# Side-chain substitutions in a minibinder against an Anopheles calponin-homology domain protein

The target is a calponin-homology (CH) domain-containing protein from Anopheles.

Target sequence: MFEKLINMAPRKKSIELTSEEVIEVYQWVKSFKLSREIRNISRDMTDGVLVAEILKQLYPKLVDLHNYTRCMATRNKLDNWRTLNRKVLHRLDIFLDENMIANLASGTNMILEVLLFELMAKYSVEHLKHYQSVERLDCGNGKERPSNCEPGVQNP

Starting minibinder: EILMLIRISLRAFERWLLRYGGDDPESRELLDEIREMLQELAREIERMRRGESREREDRESRRFARRLLKKYVVILDAVERIEERARRR

Structure prediction before any mutation:
């Protein structure tokens, strides 16, 4: 499962996003209906509020937008990210340390773009699994892979 | 569309393997296969952008998508196996 292993210390340093990946992240972010226009992710999303709005649309049961107040002061941005980390991202198996939170609040090291890419990827994997489940149930699956078909997700 | 979801997932697997994968032959072969699939996807997406949605091209696109989805399932299983191995360490 793509999503399960964020807690492990990485063996290698994070790789940078390619220009194509950054463009894809911008397109994805702009597909959401957000309270503010996005021109530069690293500048415009540092208070965490717009990320919380995206997460509310993806996982509405996990997010209470009243916890996140638009702000300009760095201390308040850090508080938003700490709250988002504790209340939402941990539920998604994403764990930010204080150095990551500082970089998010300042918009440094492309960390906002990387976080958003990871969220986009998580969404994509989840949707492909759902898409596969629907197709497998429809096909009746004549393959000899008996334990893969757990019925519980398909609702007629 | 499903091809875009496959592309995004494959890029995420590539990033994961580069960060957490070992230098063993399995991880290297998986990376090569992912990159090859991404090249195939890039060519098909470009073809779809340039071409009209004709009935023949729709059948070809659906056949391509099914073939790629089968390969994607194999890639997903391999990534999960490598992920499990890394977790034990």
């Amino acid at each position: 499962m793509f999503e399960k292993l964020i807690n492990m210390a990485p063996r290698k340093k994070s790789i940078e996003l390619t220009s194509e990946e950054v463009i894809e992240v911008y397109q994805w972010v702009k597909s959401f209906k957000l309270s503010r226009e996005i021109r530069n992710i690293s500048r415009d999303m540092t208070d965490g509020v717009l990320v919380a709005e995206i997460l509310k649309q993806l996982y509405p049961k996990l997010v209470d937008l009243h916890n996140y107040t638009r702000c300009m002061a760095t201390r308040n941005k850090l508080d938003n990210w700490r709250t988002l980390n504790r209340k939402v991202l941990h539920r998604l198996d994403i764990f930010l340390d204080e150095n990551m939170i500082a970089n998010l609040a300042s918009g440094t090291n492309m960390i906002l773009e990387v976080l958003l890419f990871e969220l986009m990827a998580k969404y994509s994997v989840e949707h492909l699994k759902h898409y596969q489940s629907v197709e497998r149930l429809d096909c009746g699956n004549g393959k000899e892979r008996p334990s893969n078909c757990e019925p519980g997700v398909q609702n007629p | 569309e499903i091809l875009m979801l496959i592309r995004i997932s494959l890029r995420a697997f590539e990033r994961w393997l580069l960060r957490y994968g070992g230098d063993d032959p399995e991880s290297r072969e998986l990376l090569d296969e992912i990159r090859e699939m991404l090249q195939e996807l890039a060519r098909e997406i470009e073809r779809m952008r340039r071409g009209e949605s004709r009935e023949r091209e729709d059948r070809e696109s659906r056949r391509f998508a099914r073939r790629l989805l089968k390969k994607y399932v194999v890639i997903l299983d391999a990534v999960e196996r490598i992920e499990e191995r890394a977790r034990r360490r």

Every structure and binding effect described here is predicted by computation, not measured.

## Trial 1: V73->F

V73, in the binder's third helix, only grazes target Q132. Its replacement by phenylalanine appears in the model to enhance binding greatly. F73 lies against target L128, K129 and Q132, and binder L69 gains contact with target Y131. The ring probably covers surface that valine cannot reach. This becomes the best design so far.

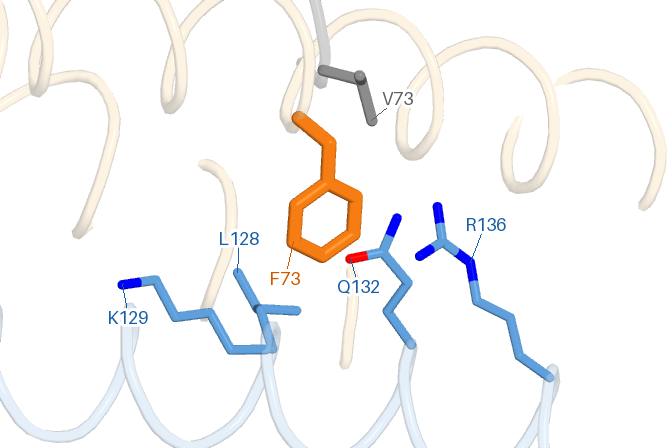
V73->F beside target L128, K129 and Q132, with the old side chain gray, the new one orange and target residues blue. Only one of the repeated predictions is pictured each time, with dashes for its possible hydrogen bonds; a bond that most other predictions lack is treated as absent in the text.

## Trial 2: L5->Y + R85->L

In the first helix, L5 rests on target S124, H127 and L128, while R85 in the third has no lasting contact. The pair is expected to weaken binding sharply. Y5 adds target Y123, but the binder shifts and its R7 loses a salt bridge to target E20. L85 makes no contact. Tyrosine may be too bulky here, though the two effects cannot be separated.

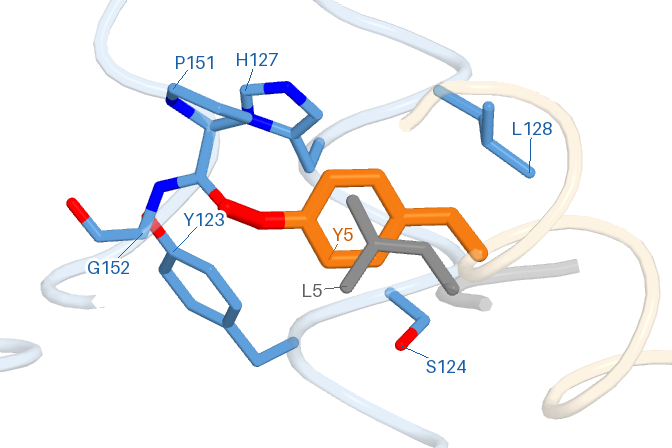
L5->Y among target Y123, S124, H127 and L128.

## Trial 3: F73->N + R89->Q

F73 covers target L128, K129 and Q132; the binder's terminal R89 has no stable partner. Predicted affinity turns out about the same. Q89 stays free, while N73 hydrogen-bonds to target Q132, which binder L69 now also touches. These contacts may compensate for the lost ring. F73 and R89 are retained.

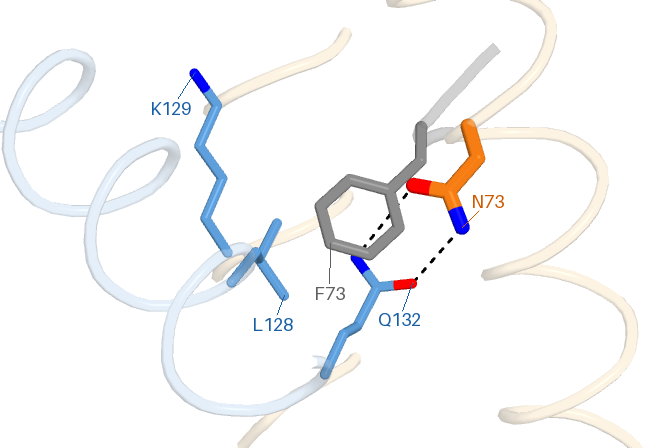
F73->N beside target L128, K129 and Q132.

## Trial 4: D24->G + F73->T

Binder loop residue D24 has no regular target contact, and F73 sits on target L128, K129 and Q132. Upon substitution, the modeled complex forms far less readily. The binder moves, with G24 unengaged and T73 hydrogen-bonded to Q132. Asparagine makes such a bond without penalty, so losing the ring is an incomplete explanation. Threonine's branching may suit the helix poorly, or glycine may loosen the loop.

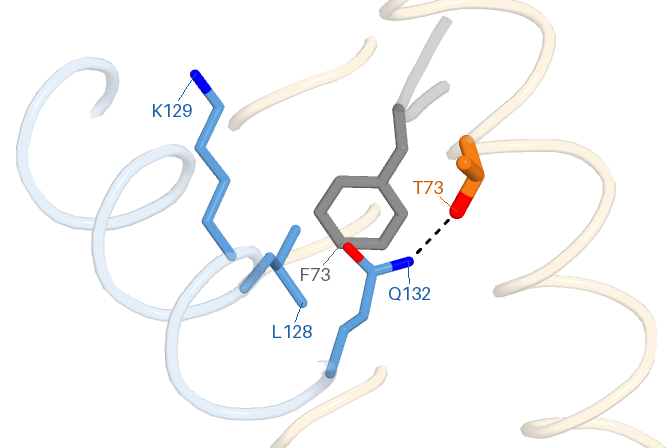
F73->T beside target L128, K129 and Q132.

## Trial 5: I8->S + G22->W

The first helix's I8 packs against target M120, A121 and S124, whereas loop residue G22 has no consistent contact. The model suggests that the pair leaves affinity lower than before. S8 trades that packing for a hydrogen bond to target E24, and W22 finds no partner. Lost nonpolar contact is a plausible cause, as is a loop strained by losing glycine.

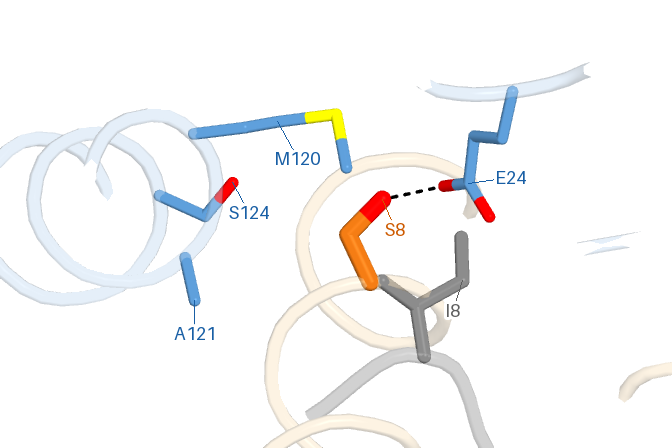
I8->S near target E24, M120, A121 and S124.

## Trial 6: S9->D

S9, in the first helix, lightly brushes target A121, S124, V125 and L128. When aspartate is introduced, the predicted complex is weaker. D9 hydrogen-bonds to S124 and the V125 backbone, but binder I8 loses S124 and binder R7 loses target E20. Stripping water from a carboxylate in this largely nonpolar patch probably costs more than the new bonds repay.

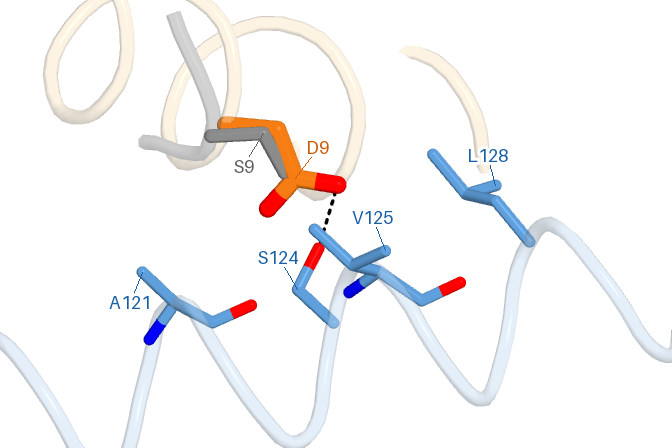
S9->D facing target A121, S124, V125 and L128.

## Trial 7: F13->Y + D23->E

F13 in the first helix leans on target V125, and loop residue D23 holds no steady contact. The modeled pair appears to impair binding. Y13 touches target M1 instead of V125, E23 remains free, and the bridge from binder R7 to target E20 disappears. The added hydroxyl may draw the ring away from its nonpolar partner, although the loop change could contribute.

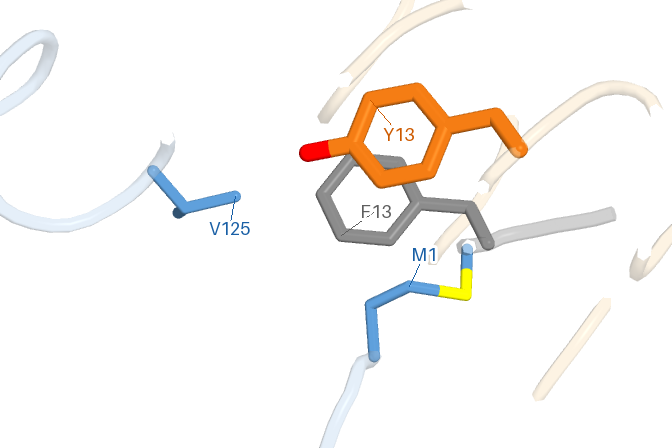
F13->Y with target M1 and V125.

## Trial 8: L69->P + E80->L

In the third helix, L69 contacts target Y131 and E80 forms a salt bridge with target K129. These substitutions are expected to weaken binding. Neither new residue engages the target. Leucine cannot replace the charge pair, and proline tends to distort helices, so either could be responsible.

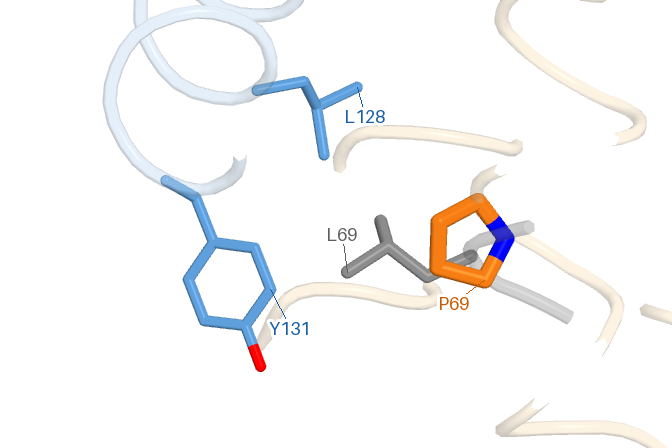
L69->P near target L128 and Y131.

## Trial 9: R89->Q

R89 ends the binder chain without a persistent target contact. Computed affinity following its substitution turns out essentially unchanged. Q89 is equally unengaged, suggesting that this charge matters little. The best design so far still differs from the start only by F73.

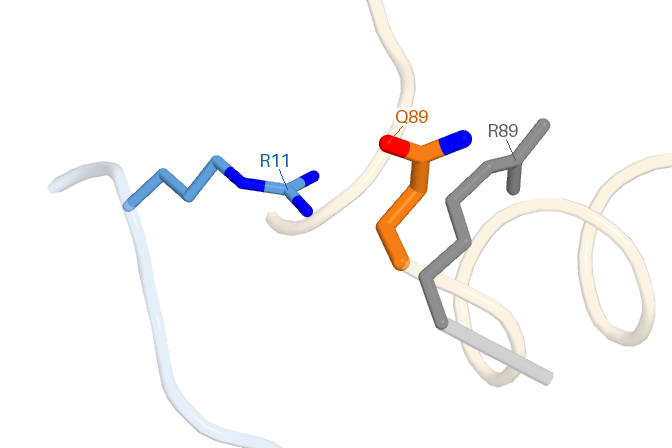
R89->Q near target R11, with the old binder laid onto the new pose.

## Trial 10: R19->L + G22->I

R19, late in the first helix, touches target I15, while G22 in the following loop has no partner. Upon substitution, the complex is predicted to form much less readily. The binder repositions, L19 meets target L5, and I22 contacts nothing consistently. Arginine's reach may matter, or the loop may need glycine's flexibility: both trials replacing G22 fare poorly, though neither isolates it.

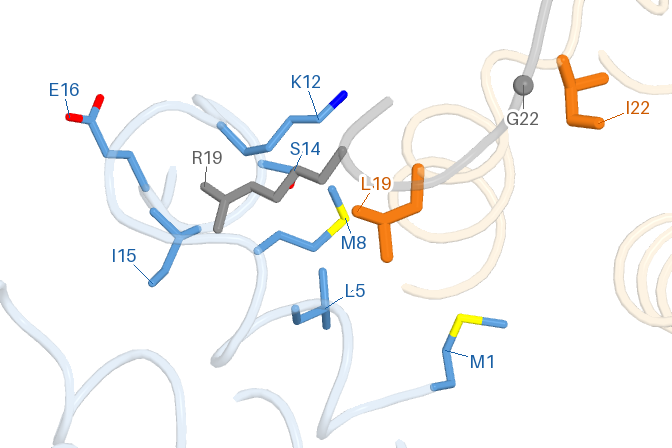
R19->L + G22->I near target M1, L5, M8 and I15.

## Trial 11: L5->M + E83->K

Binder L5 lies on target S124, H127 and L128; E83 in the third helix has no regular contact. The model suggests affinity is higher than before. M5 keeps the same partners and K83 gains no steady one, but the binder settles differently. Its I8 reaches target F117, and its R11 hydrogen-bonds to the backbone of target S14 and E16, while its R15 lets go of E16 and F117. Flexible methionine may permit this adjustment, though the charge reversal could also help. Both substitutions are carried forward.

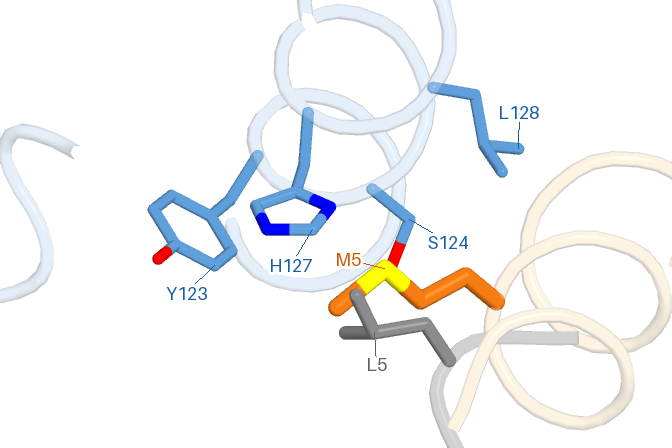
L5->M against target S124, H127 and L128.

## Trial 12: L18->Y

L18, in the first helix, meets S14 and I15 of the target's N-terminal loop. When tyrosine is introduced, the modeled complex is about as tight. Y18 packs against target K12 and I15, and binder E14 also reaches I15, but binder R11 loses its bond to S14. Gains and losses seem to cancel, and L18 stays.

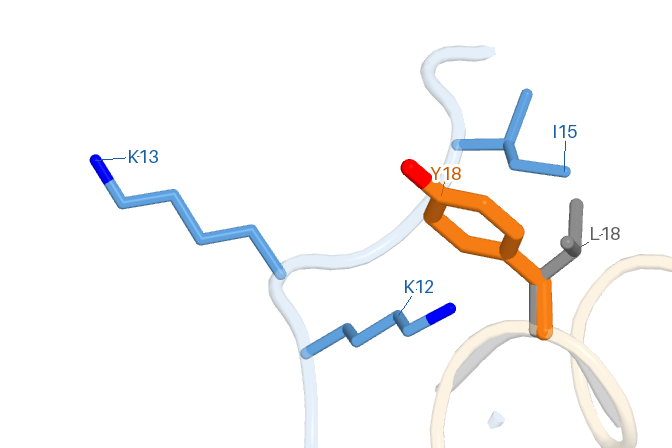
L18->Y by target K12, K13 and I15, with the old binder laid onto the new pose.

## Trial 13: L18->K + F73->E

Binder L18 touches target S14 and I15, and F73 covers target L128, K129 and Q132. In the model, this pair appears to impair binding severely. K18 disengages, E73 only skims Q132, and the displaced binder loses the backbone bonds made by its R11. Charged side chains probably serve these two packing sites poorly, but their shares of the loss are unknown.

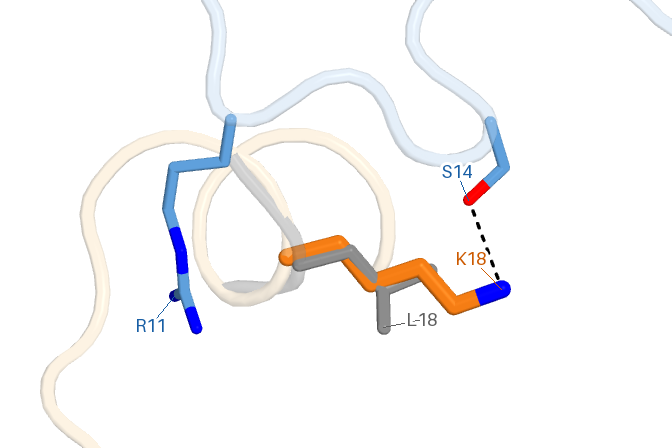
L18->K near target R11 and S14, with the old binder laid onto the new pose.

## Trial 14: E14->V + R66->K

E14 in the first helix grazes target S14, and R66 in the third forms a salt bridge with target E135. The pair is expected to weaken binding. V14 makes no contact, K66 hardly reaches E135, and binder R11 loses target S14, E16 and F117 as the binder shifts. Lysine keeps the charge but may lack the necessary reach; valine may also unsettle the first helix.

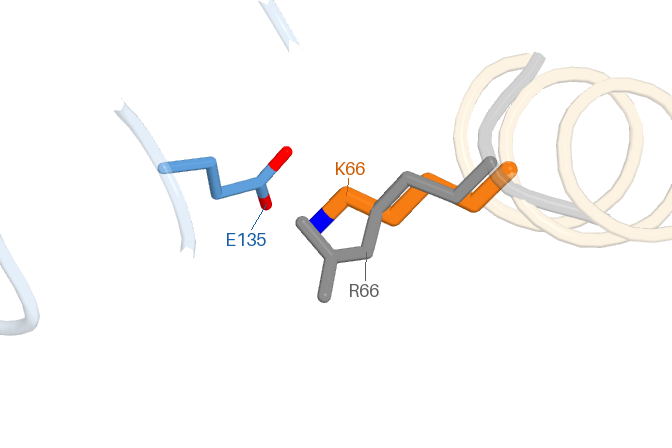
R66->K near target E135.

## Trial 15: I6->V + L18->R

In the first helix, I6 contacts target L128, and L18 contacts target S14 and I15. Predicted affinity turns out lower. V6 keeps L128, but R18 leaves the target, and binder R15 takes over from binder R11 at target S14, E16 and F117. Like lysine, arginine may be disfavored beside this positively charged target loop, although the smaller valine could also cost something.

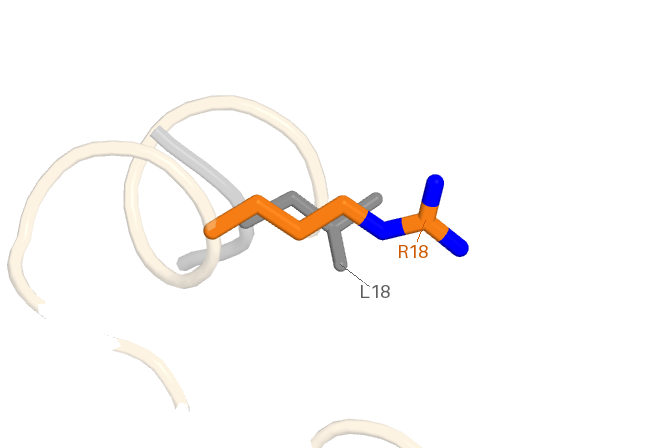
L18->R, with the old binder laid onto the new pose and no target residue close enough to draw.

## Trial 16: A12->S + L18->Y

A12, midway along the first helix, lightly touches target F117, E118 and A121, while L18 rests on target S14 and I15. Upon substitution, the modeled complex forms more readily. S12 hydrogen-bonds to E118, and Y18 packs against target K12 and I15. Binder R19 gains contact with target P10 and a backbone-to-backbone bond with target R11. Since L18->Y alone is neutral, serine probably supplies the gain, by itself or together with tyrosine. This is now the best design so far.

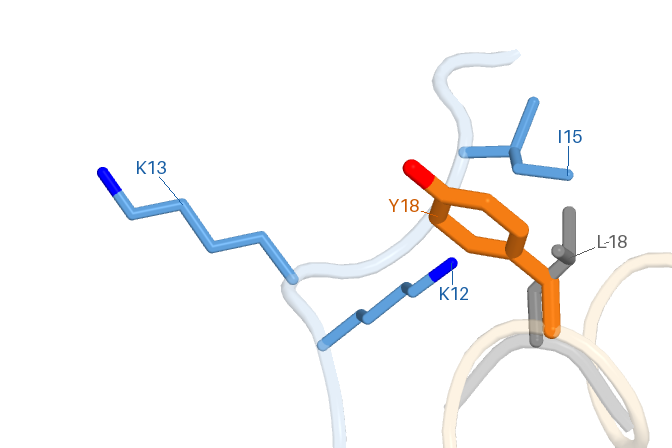
L18->Y by target K12, K13 and I15, with the old binder laid onto the new pose.

## Trial 17: I6->M

Binder I6 sits against target L128. The model suggests that methionine leaves affinity about where it was. M6 preserves that contact, though binder K83 loses its packing with target E3. Either nonpolar side chain seems adequate, and I6 is kept.

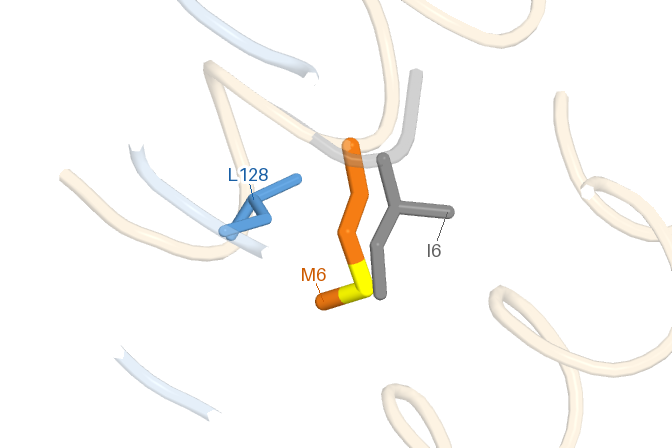
I6->M against target L128.

## Trial 18: S12->L + Y18->F

Binder S12 hydrogen-bonds to target E118, and Y18 lies against target K12 and I15. When both hydroxyl-bearing residues are replaced, the predicted complex is far weaker. L12 contacts target A121, F18 disengages, and the shifted binder loses contacts with target P10, I15 and L17. Leucine cannot bond to E118 and may pry the helix away, though tyrosine's hydroxyl could matter too.

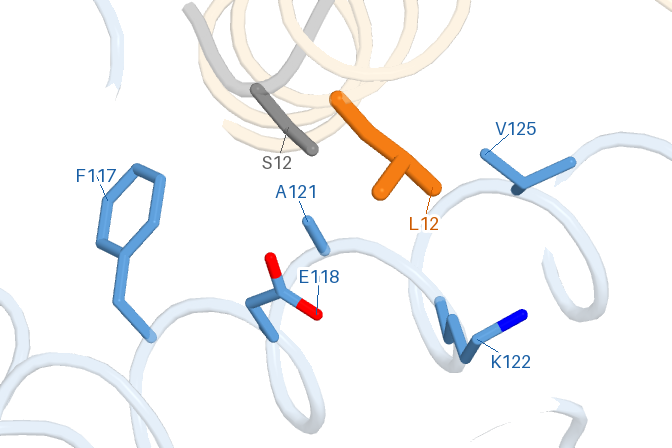
S12->L among target F117, E118, A121 and V125.

## The final design and the target's preferences

The best design overall comes from trial 16 and is predicted to bind far better than the start. It carries L5->M + A12->S + L18->Y + V73->F + E83->K.

Final sequence: EILMMIRISLRSFERWLYRYGGDDPESRELLDEIREMLQELAREIERMRRGESREREDRESRRFARRLLKKYFVILDAVERIKERARRR

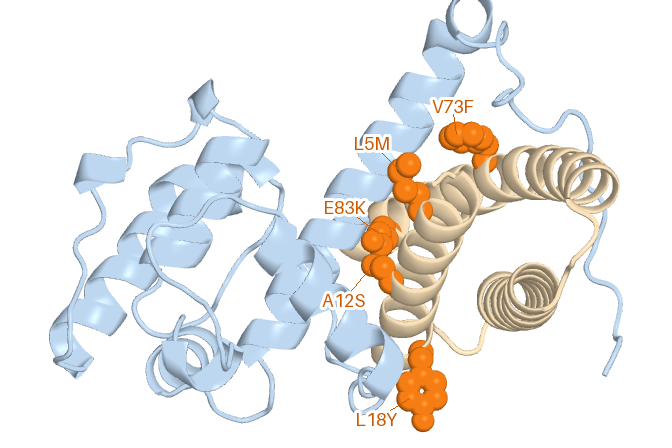
The final complex, with the target pale blue, the binder pale orange and side chains that differ from the start as orange spheres.

The predictions favor nonpolar coverage of the target helix running from F117 to Q132. Binder I2, M5, I6, Y72 and F73 surround target L128, while I8 covers F117, M120 and A121, F13 meets V125, and L69 meets Y131. Position 6 also accepts methionine, and position 73 asparagine. Small, uncharged residues suit positions 9 and 12, with S12 bonding to target E118.

Along the target's N-terminal loop, the models favor leucine or tyrosine at binder position 18, together with the backbone hydrogen bonds made by binder R11, R15 and R19. Salt bridges complete the interface, joining binder R7, R11, R15, E80 and K83 to target E24, E21, E118, K129 and E3, respectively.

The clearest substitution to avoid is aspartate at binder position 9. Evidence from paired substitutions also argues against tyrosine at 5 or 13, serine at 8, leucine at 12, positive charge at 18, proline at 69, threonine or glutamate at 73, and bulky replacements for G22.